How can a binder cover a patch of leucine and alanine while also satisfying the charged and polar side chains around it? That is the problem this site on a MarR family transcriptional regulator poses for a 92-residue minibinder. Every structure and effect described here is computed by a predictive model rather than measured.

Target sequence: MGKNKRPADIYLRFLQLAEALRGLPALPSLDPLEDRILAFIARAGQEQQRLSVRDLMAQSEFGSPAMLHTRLKSMREKGWIVLADTEDPRRKQVELSQAAWLHFDKLSKCLVQATRDK

Starting binder: DREEEELRRALEEAESVDELVRVAERLERRGFMPREYVERARFLVREAREAEESGEISAEELKRFLENLKFFLASAMYEYEMMMRRRRRRRQ

Structure prediction before any mutation:
Amino acid sequence: MGKNKRPADIYLRFLQLAEALRGLPALPSLDPLEDRILAFIARAGQEQQRLSVRDLMAQSEFGSPAMLHTRLKSMREKGWIVLADTEDPRRKQVELSQAAWLHFDKLSKCLVQATRDK
Amino acid sequence: DREEEELRRALEEAESVDELVRVAERLERRGFMPREYVERARFLVREAREAEESGEISAEELKRFLENLKFFLASAMYEYEMMMRRRRRRRQ
């Protein structure tokens, strides 16, 4: 291919597309620890695993239980996660919100689109 | 170029994503916009409509998207102008 085509071009096209869709939906940014917590929750959702607040507290990398509760509250208020009921009302499942799934779906579509562009 | 200026104004004044894409298509046919940017604009409009159908975005968010798309296409026009200016400079 010519000197104007590089593998990096795909990634840069992805960034351009993602920026154009920023705010659909509008989700406030997360700090680095919240991003790690979100990734853990998202992975559980992909694997159809039930994930409780207690399960998250077992992950020492997310800090103290009090710090985790504060961050989960923040992430819920920002619209990234929800607490869903289970058949046991004493246990709530932590899940990505519909808005969060839409956000990740759109990023994935931008990635696919970027590989199709020349 | 008077025609280019008229189309730029139509781009800025578009009131819907469909109108905006139609103006972008005219710009491309007349040689004022790279084809890949029209394809990207069509993709972005499809994604915005899907988001609207999901019920997760508001009318205000869609209105902001229209402005984002205008800025996206303005960037395409700017890049085209810079490319043409570089070509002229090399010939001189």

Each variant is made from, and compared with, the best design so far, called the reference. All mutations are in the binder.

## Y37H and A48P

Y37 and A48, in helix 3, only graze target Q16 and L24, respectively. How is predicted binding affected by Y37H with A48P?

Very negatively, and the binder can no longer be placed reliably. Proline probably disrupts the helix, though its effect cannot be separated from the histidine's.

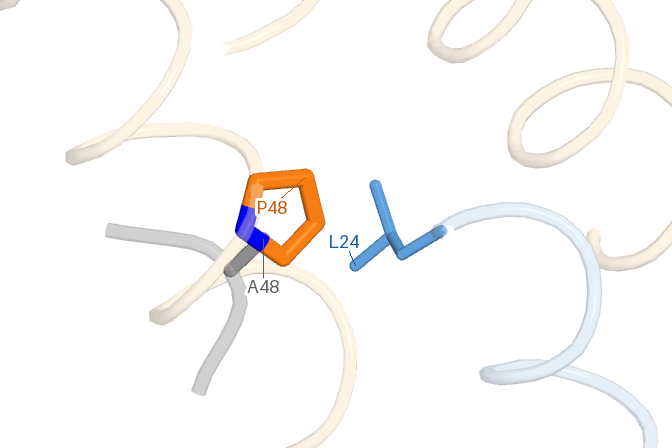
A48P beside target L24, with the old side chain gray, the new one orange and the target blue. Only one of the repeated predictions is pictured each time, with dashes for its possible hydrogen bonds; the text goes by what most predictions agree on, which may be fewer bonds.

## R40Q and L44Y

In helix 3, R40 lies against target R13 and L17 and forms a salt bridge with D117, while L44 meets target L17, A20 and L21. What do R40Q and L44Y do to affinity?

They reduce predicted affinity sharply, leaving no dependable binding mode. Tyrosine may be too large for the leucine's place, and the lost charge could also matter.

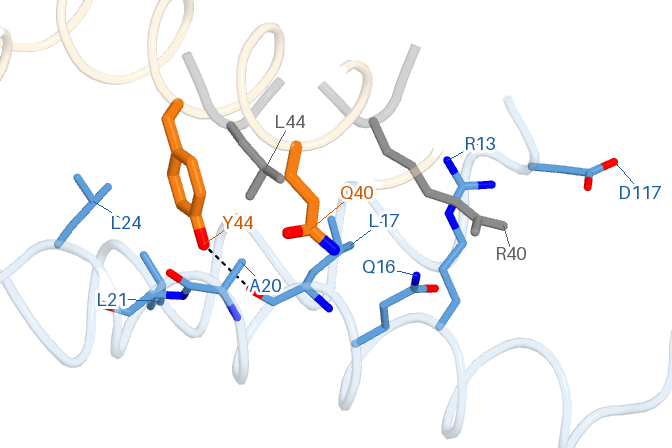
L44Y and R40Q among target R13, L17, A20, L21 and D117.

## F72I

F72, in helix 4, rests on target Q16. Does F72I make the binder stick better?

No, modelled binding is much worse, and the arrangement of the complex becomes uncertain. A shorter, branched side chain probably cannot replace the ring's broad face.

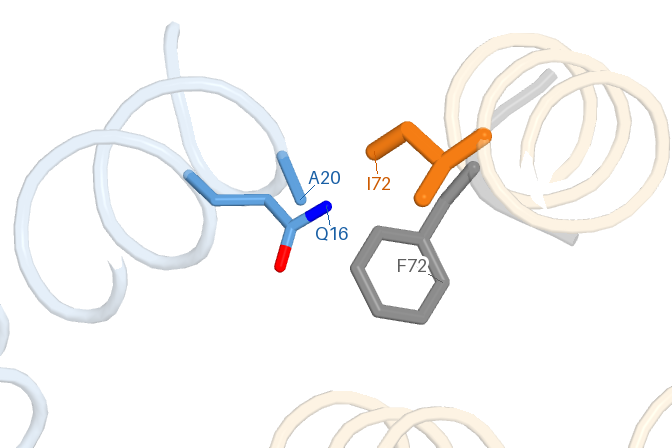
F72I overlaid on the reference pose, near target Q16 and A20.

## E56G and N68L

Loop residue E56 hydrogen-bonds to target Q98 and touches L102; N68, in helix 4, brushes target A20 and R22. Do E56G and N68L improve affinity?

No, predicted affinity drops steeply, with no convincing placement of the binder. Both mutations remove polar groups, and either could be responsible.

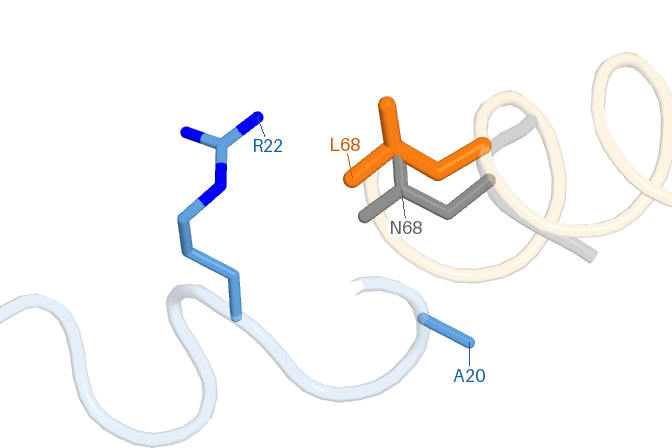
N68L overlaid on the reference pose, near target A20 and R22.

## F43Y

F43, in helix 3, nestles among target L17, K109, C110 and Q113. Is F43Y bad news for binding?

Yes, very bad news in the prediction, which yields no trustworthy complex. The only addition is a hydroxyl, suggesting that this spot lacks either room or a hydrogen-bond partner for it.

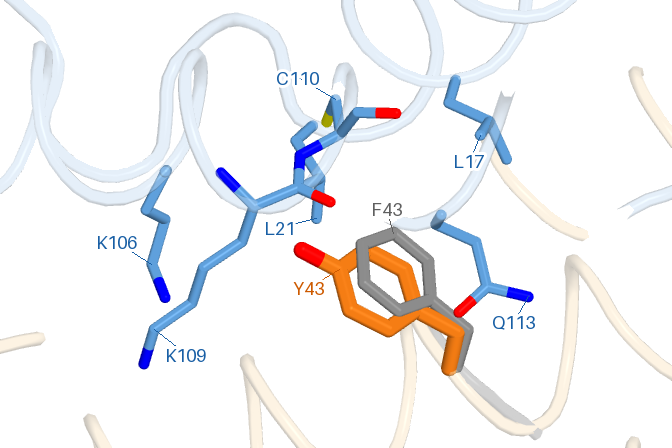
F43Y overlaid on the reference pose, among target L17, K109, C110 and Q113.

## R40D and E56G

R40 pairs with target D117 but sits near the target's similarly positive R13; E56 contacts target Q98 and L102. How is binding affected by R40D with E56G?

Positively, by prediction, and this variant becomes the reference. D40 forms a salt bridge with target R13, touches L17 and hydrogen-bonds to Q113, while G56 has no lasting contact. Binder F72 replaces F43 against target L17, and binder E36 reaches target K118. Turning repulsion into attraction is a plausible explanation, although R40D is not tested alone.

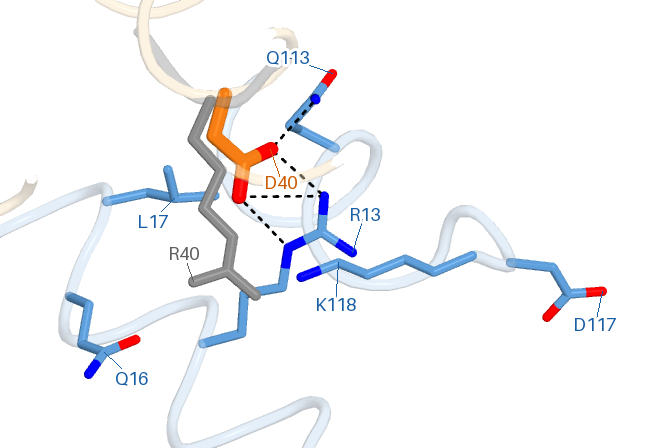
R40D with target R13, L17, Q113 and D117.

## E36Y and R64K

E36, in helix 3, leans on target K118; R64, in helix 4, has no consistent target partner. What do E36Y and R64K do to affinity?

They raise predicted affinity, and both are carried forward. Y36 still meets target K118 and K64 makes no steady contact, so the contacts do not explain the gain.

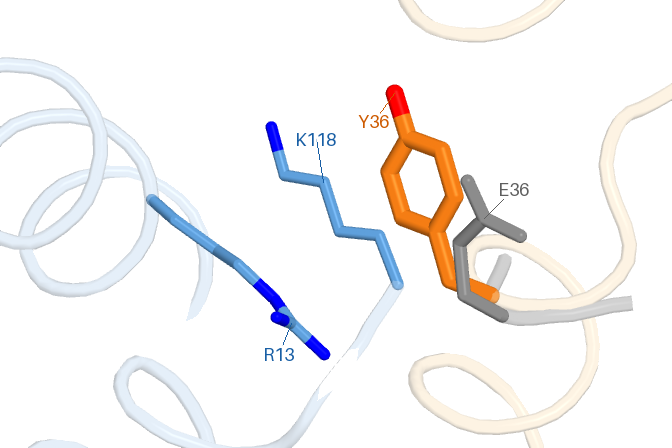
E36Y near target R13 and K118.

## L44N and M83I

L44 covers target L17, A20 and L21, and M83, in helix 4, touches target M1. Do L44N and M83I make the binder stick better?

No, they make computed binding far worse. N44 retains only target L21, I83 loses its contact, and binder N68 lets go of target A20. A polar amide probably suits this hydrophobic patch poorly, though M83I may contribute.

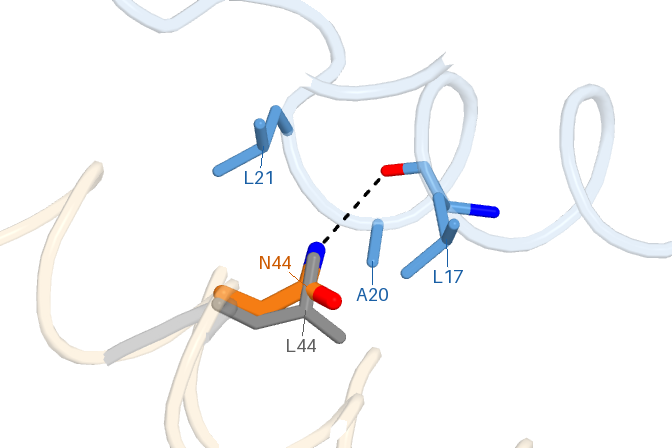
L44N against target L17, A20 and L21.

## D40L

D40 engages target R13, L17 and Q113. Does D40L improve affinity?

No, expected affinity falls greatly, and the binder's position becomes unclear. Leucine resembles aspartate in shape but offers neither a salt bridge nor a side-chain hydrogen bond, which likely explains the loss.

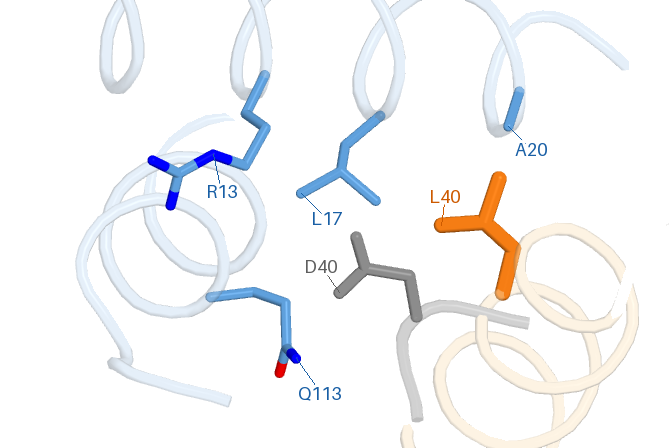
D40L among target R13, L17, A20 and Q113.

## N68Q

In the reference, N68 touches target A20 and hydrogen-bonds to its backbone. Is N68Q bad news for binding?

No, the prediction is neither good nor bad, and N68 stays. Q68 bonds to the backbone of target A20 and R22, so either amide appears able to serve here.

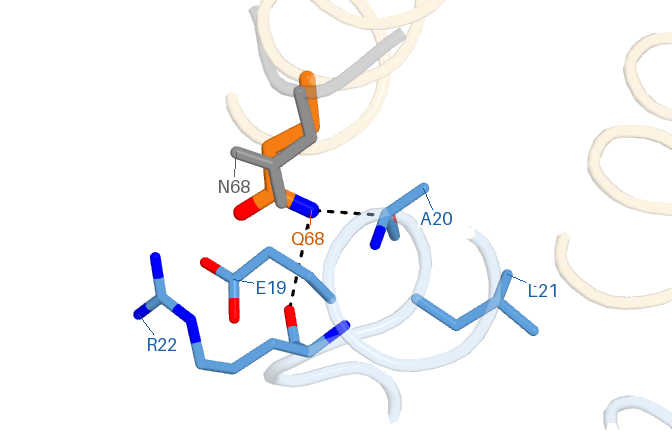
N68Q beside target E19, A20, L21 and R22.

## D40E

D40 pairs with target R13, touches L17 and hydrogen-bonds to Q113. How is binding affected by D40E?

Negatively, in the model. E40 keeps the salt bridge and the contact with target L17 but loses the bond to Q113. Charge alone seems insufficient: the extra methylene probably misplaces the carboxylate.

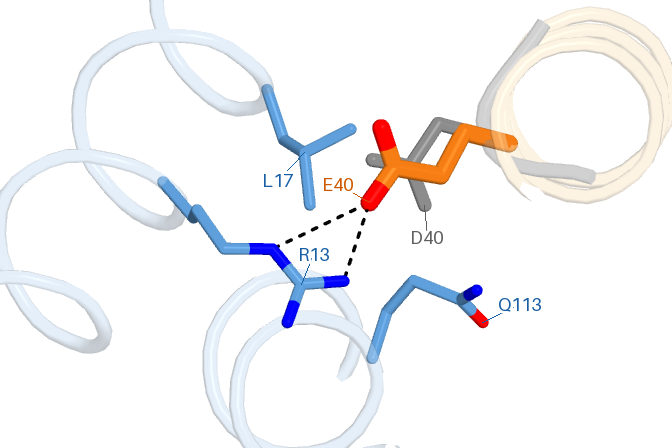
D40E with target R13, L17 and Q113.

## Y37R

Y37 has no persistent target contact in the reference. What does Y37R do to affinity?

It raises predicted affinity, giving a new reference. R37 hydrogen-bonds to target Q16, as does binder E79, and binder Y36 now lies against target R13. These gains apparently outweigh placing another positive charge near that arginine.

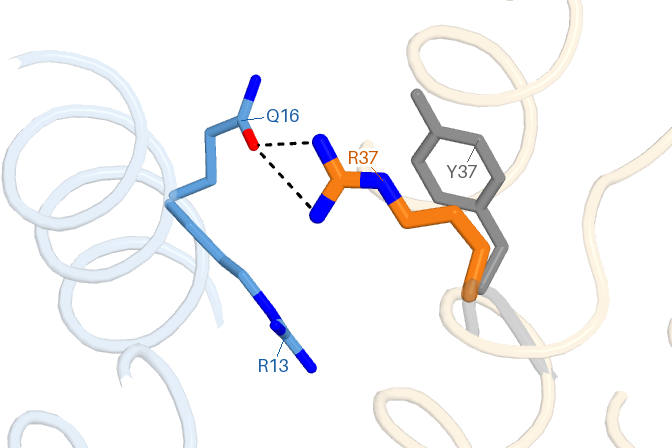
Y37R near target R13 and Q16.

## Y36D and R37S

Y36 touches target R13 and K118, while R37 bonds to target Q16. Do Y36D and R37S make the binder stick better?

No, they make predicted binding worse. D36 keeps only target K118, and S37 has no stable partner. Both may be too short, though their separate effects are unknown.

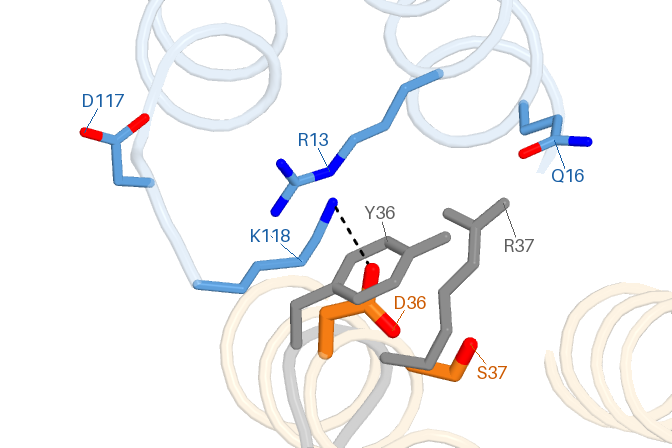
Y36D and R37S with target R13, Q16, D117 and K118.

## D40Y

D40 sits on target L17, with its carboxylate linking target R13 and Q113. Does D40Y improve affinity?

No, computed affinity drops heavily. Y40 touches the same residues without the salt bridge or hydrogen bond, and binder Y36 and F65 lose target K118 and L21, respectively. Bulk seems a poor substitute for polar pairing.

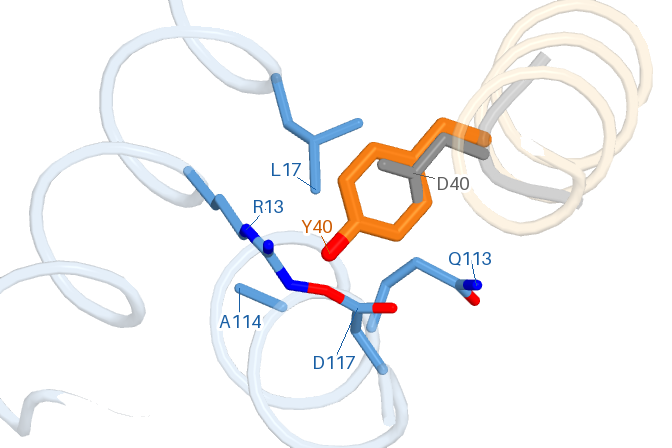
D40Y among target R13, L17, Q113 and D117.

## D40A and E61I

D40 holds target R13 and Q113, whereas E61, in helix 4, skims the target loop from G23 to A26. Is D40A with E61I bad news for binding?

Yes, predicted binding suffers badly. I61 settles on target L24, but A40 hardly reaches L17 and Q113, and binder E79 loses its bond to target Q16. Losing the carboxylate is the likelier cause, given the other variants at position 40, but it is not isolated here.

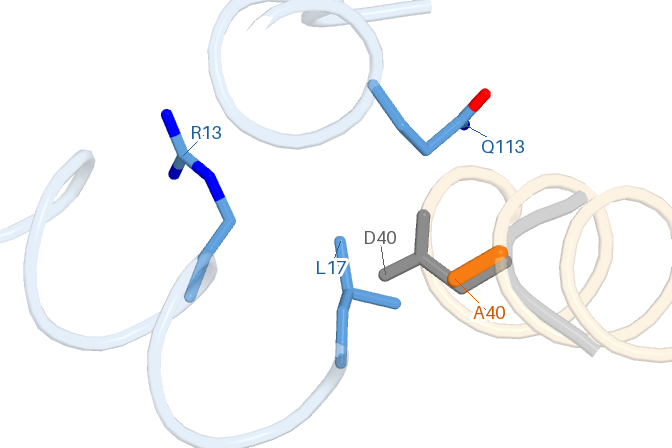
D40A with target R13, L17 and Q113.

## R37F

R37 lies near target R13 and hydrogen-bonds to Q16. How is binding affected by R37F?

Negatively, according to the prediction. F37 finds no regular contact, and binder Y36 parts from target R13. As with tyrosine and serine, the side chain probably lacks arginine's combination of reach and hydrogen-bond donors.

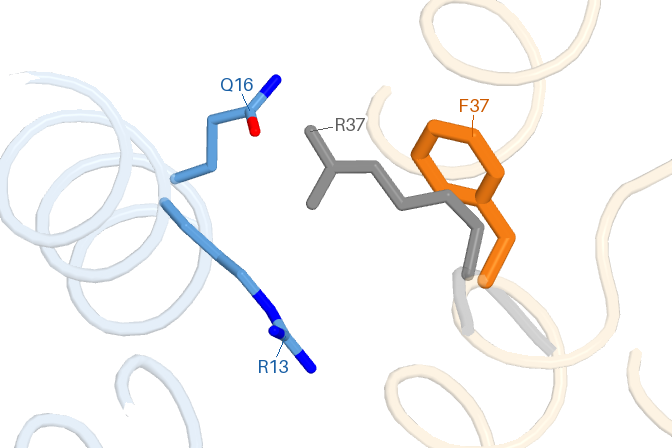
R37F near target R13 and Q16.

## E39H and E50Q

In helix 3, E39 lightly touches target Q113 and D117, and E50 forms a salt bridge with target K109. What do E39H and E50Q do to affinity?

They leave predicted affinity about where it is, and neither is kept. H39 meets target K118, and Q50 hydrogen-bonds to target K109, perhaps compensating for the lost salt bridge.

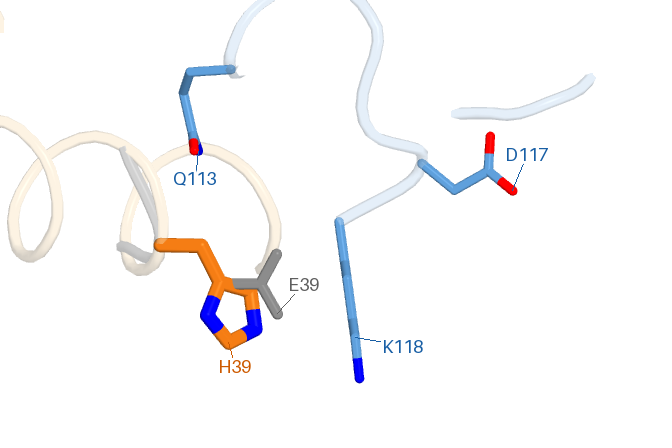
E39H beside target Q113, D117 and K118.

## What this target wants

The best design carries E36Y, Y37R, R40D, E56G and R64K. It is predicted to bind far better than the start, with a confidently modelled interface.

Final binder: DREEEELRRALEEAESVDELVRVAERLERRGFMPRYRVEDARFLVREAREAEESGGISAEELKKFLENLKFFLASAMYEYEMMMRRRRRRRQ

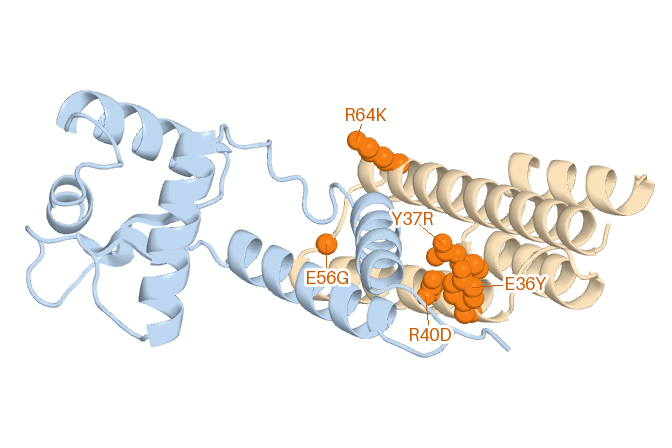
The final complex, with the target pale blue, the binder pale orange and side chains that differ from the start as orange spheres.

The predictions favor a hydrophobic center on binder helices 3 and 4, where F43, L44, F65 and F72 cover target L17, A20, L21 and their neighbors. Phenylalanine is strongly preferred to tyrosine at 43 and to isoleucine at 72. The case for L44 comes from paired mutations, and that for F65 from contacts alone.

Around this center, they favor precisely placed polar groups: aspartate at 40 for target R13 and Q113, arginine at 37 for target Q16, and an amide at 68 for the target backbone. Binder Y36 lies against target R13 and K118, while binder E47 and E50 pair with target K109, although the charge at 50 may be dispensable.

They argue against lengthening or neutralizing the acid at 40 and against replacing R37 with an aromatic residue. Less certainly, they also disfavor polar or bulky residues at 44 and proline within helix 3.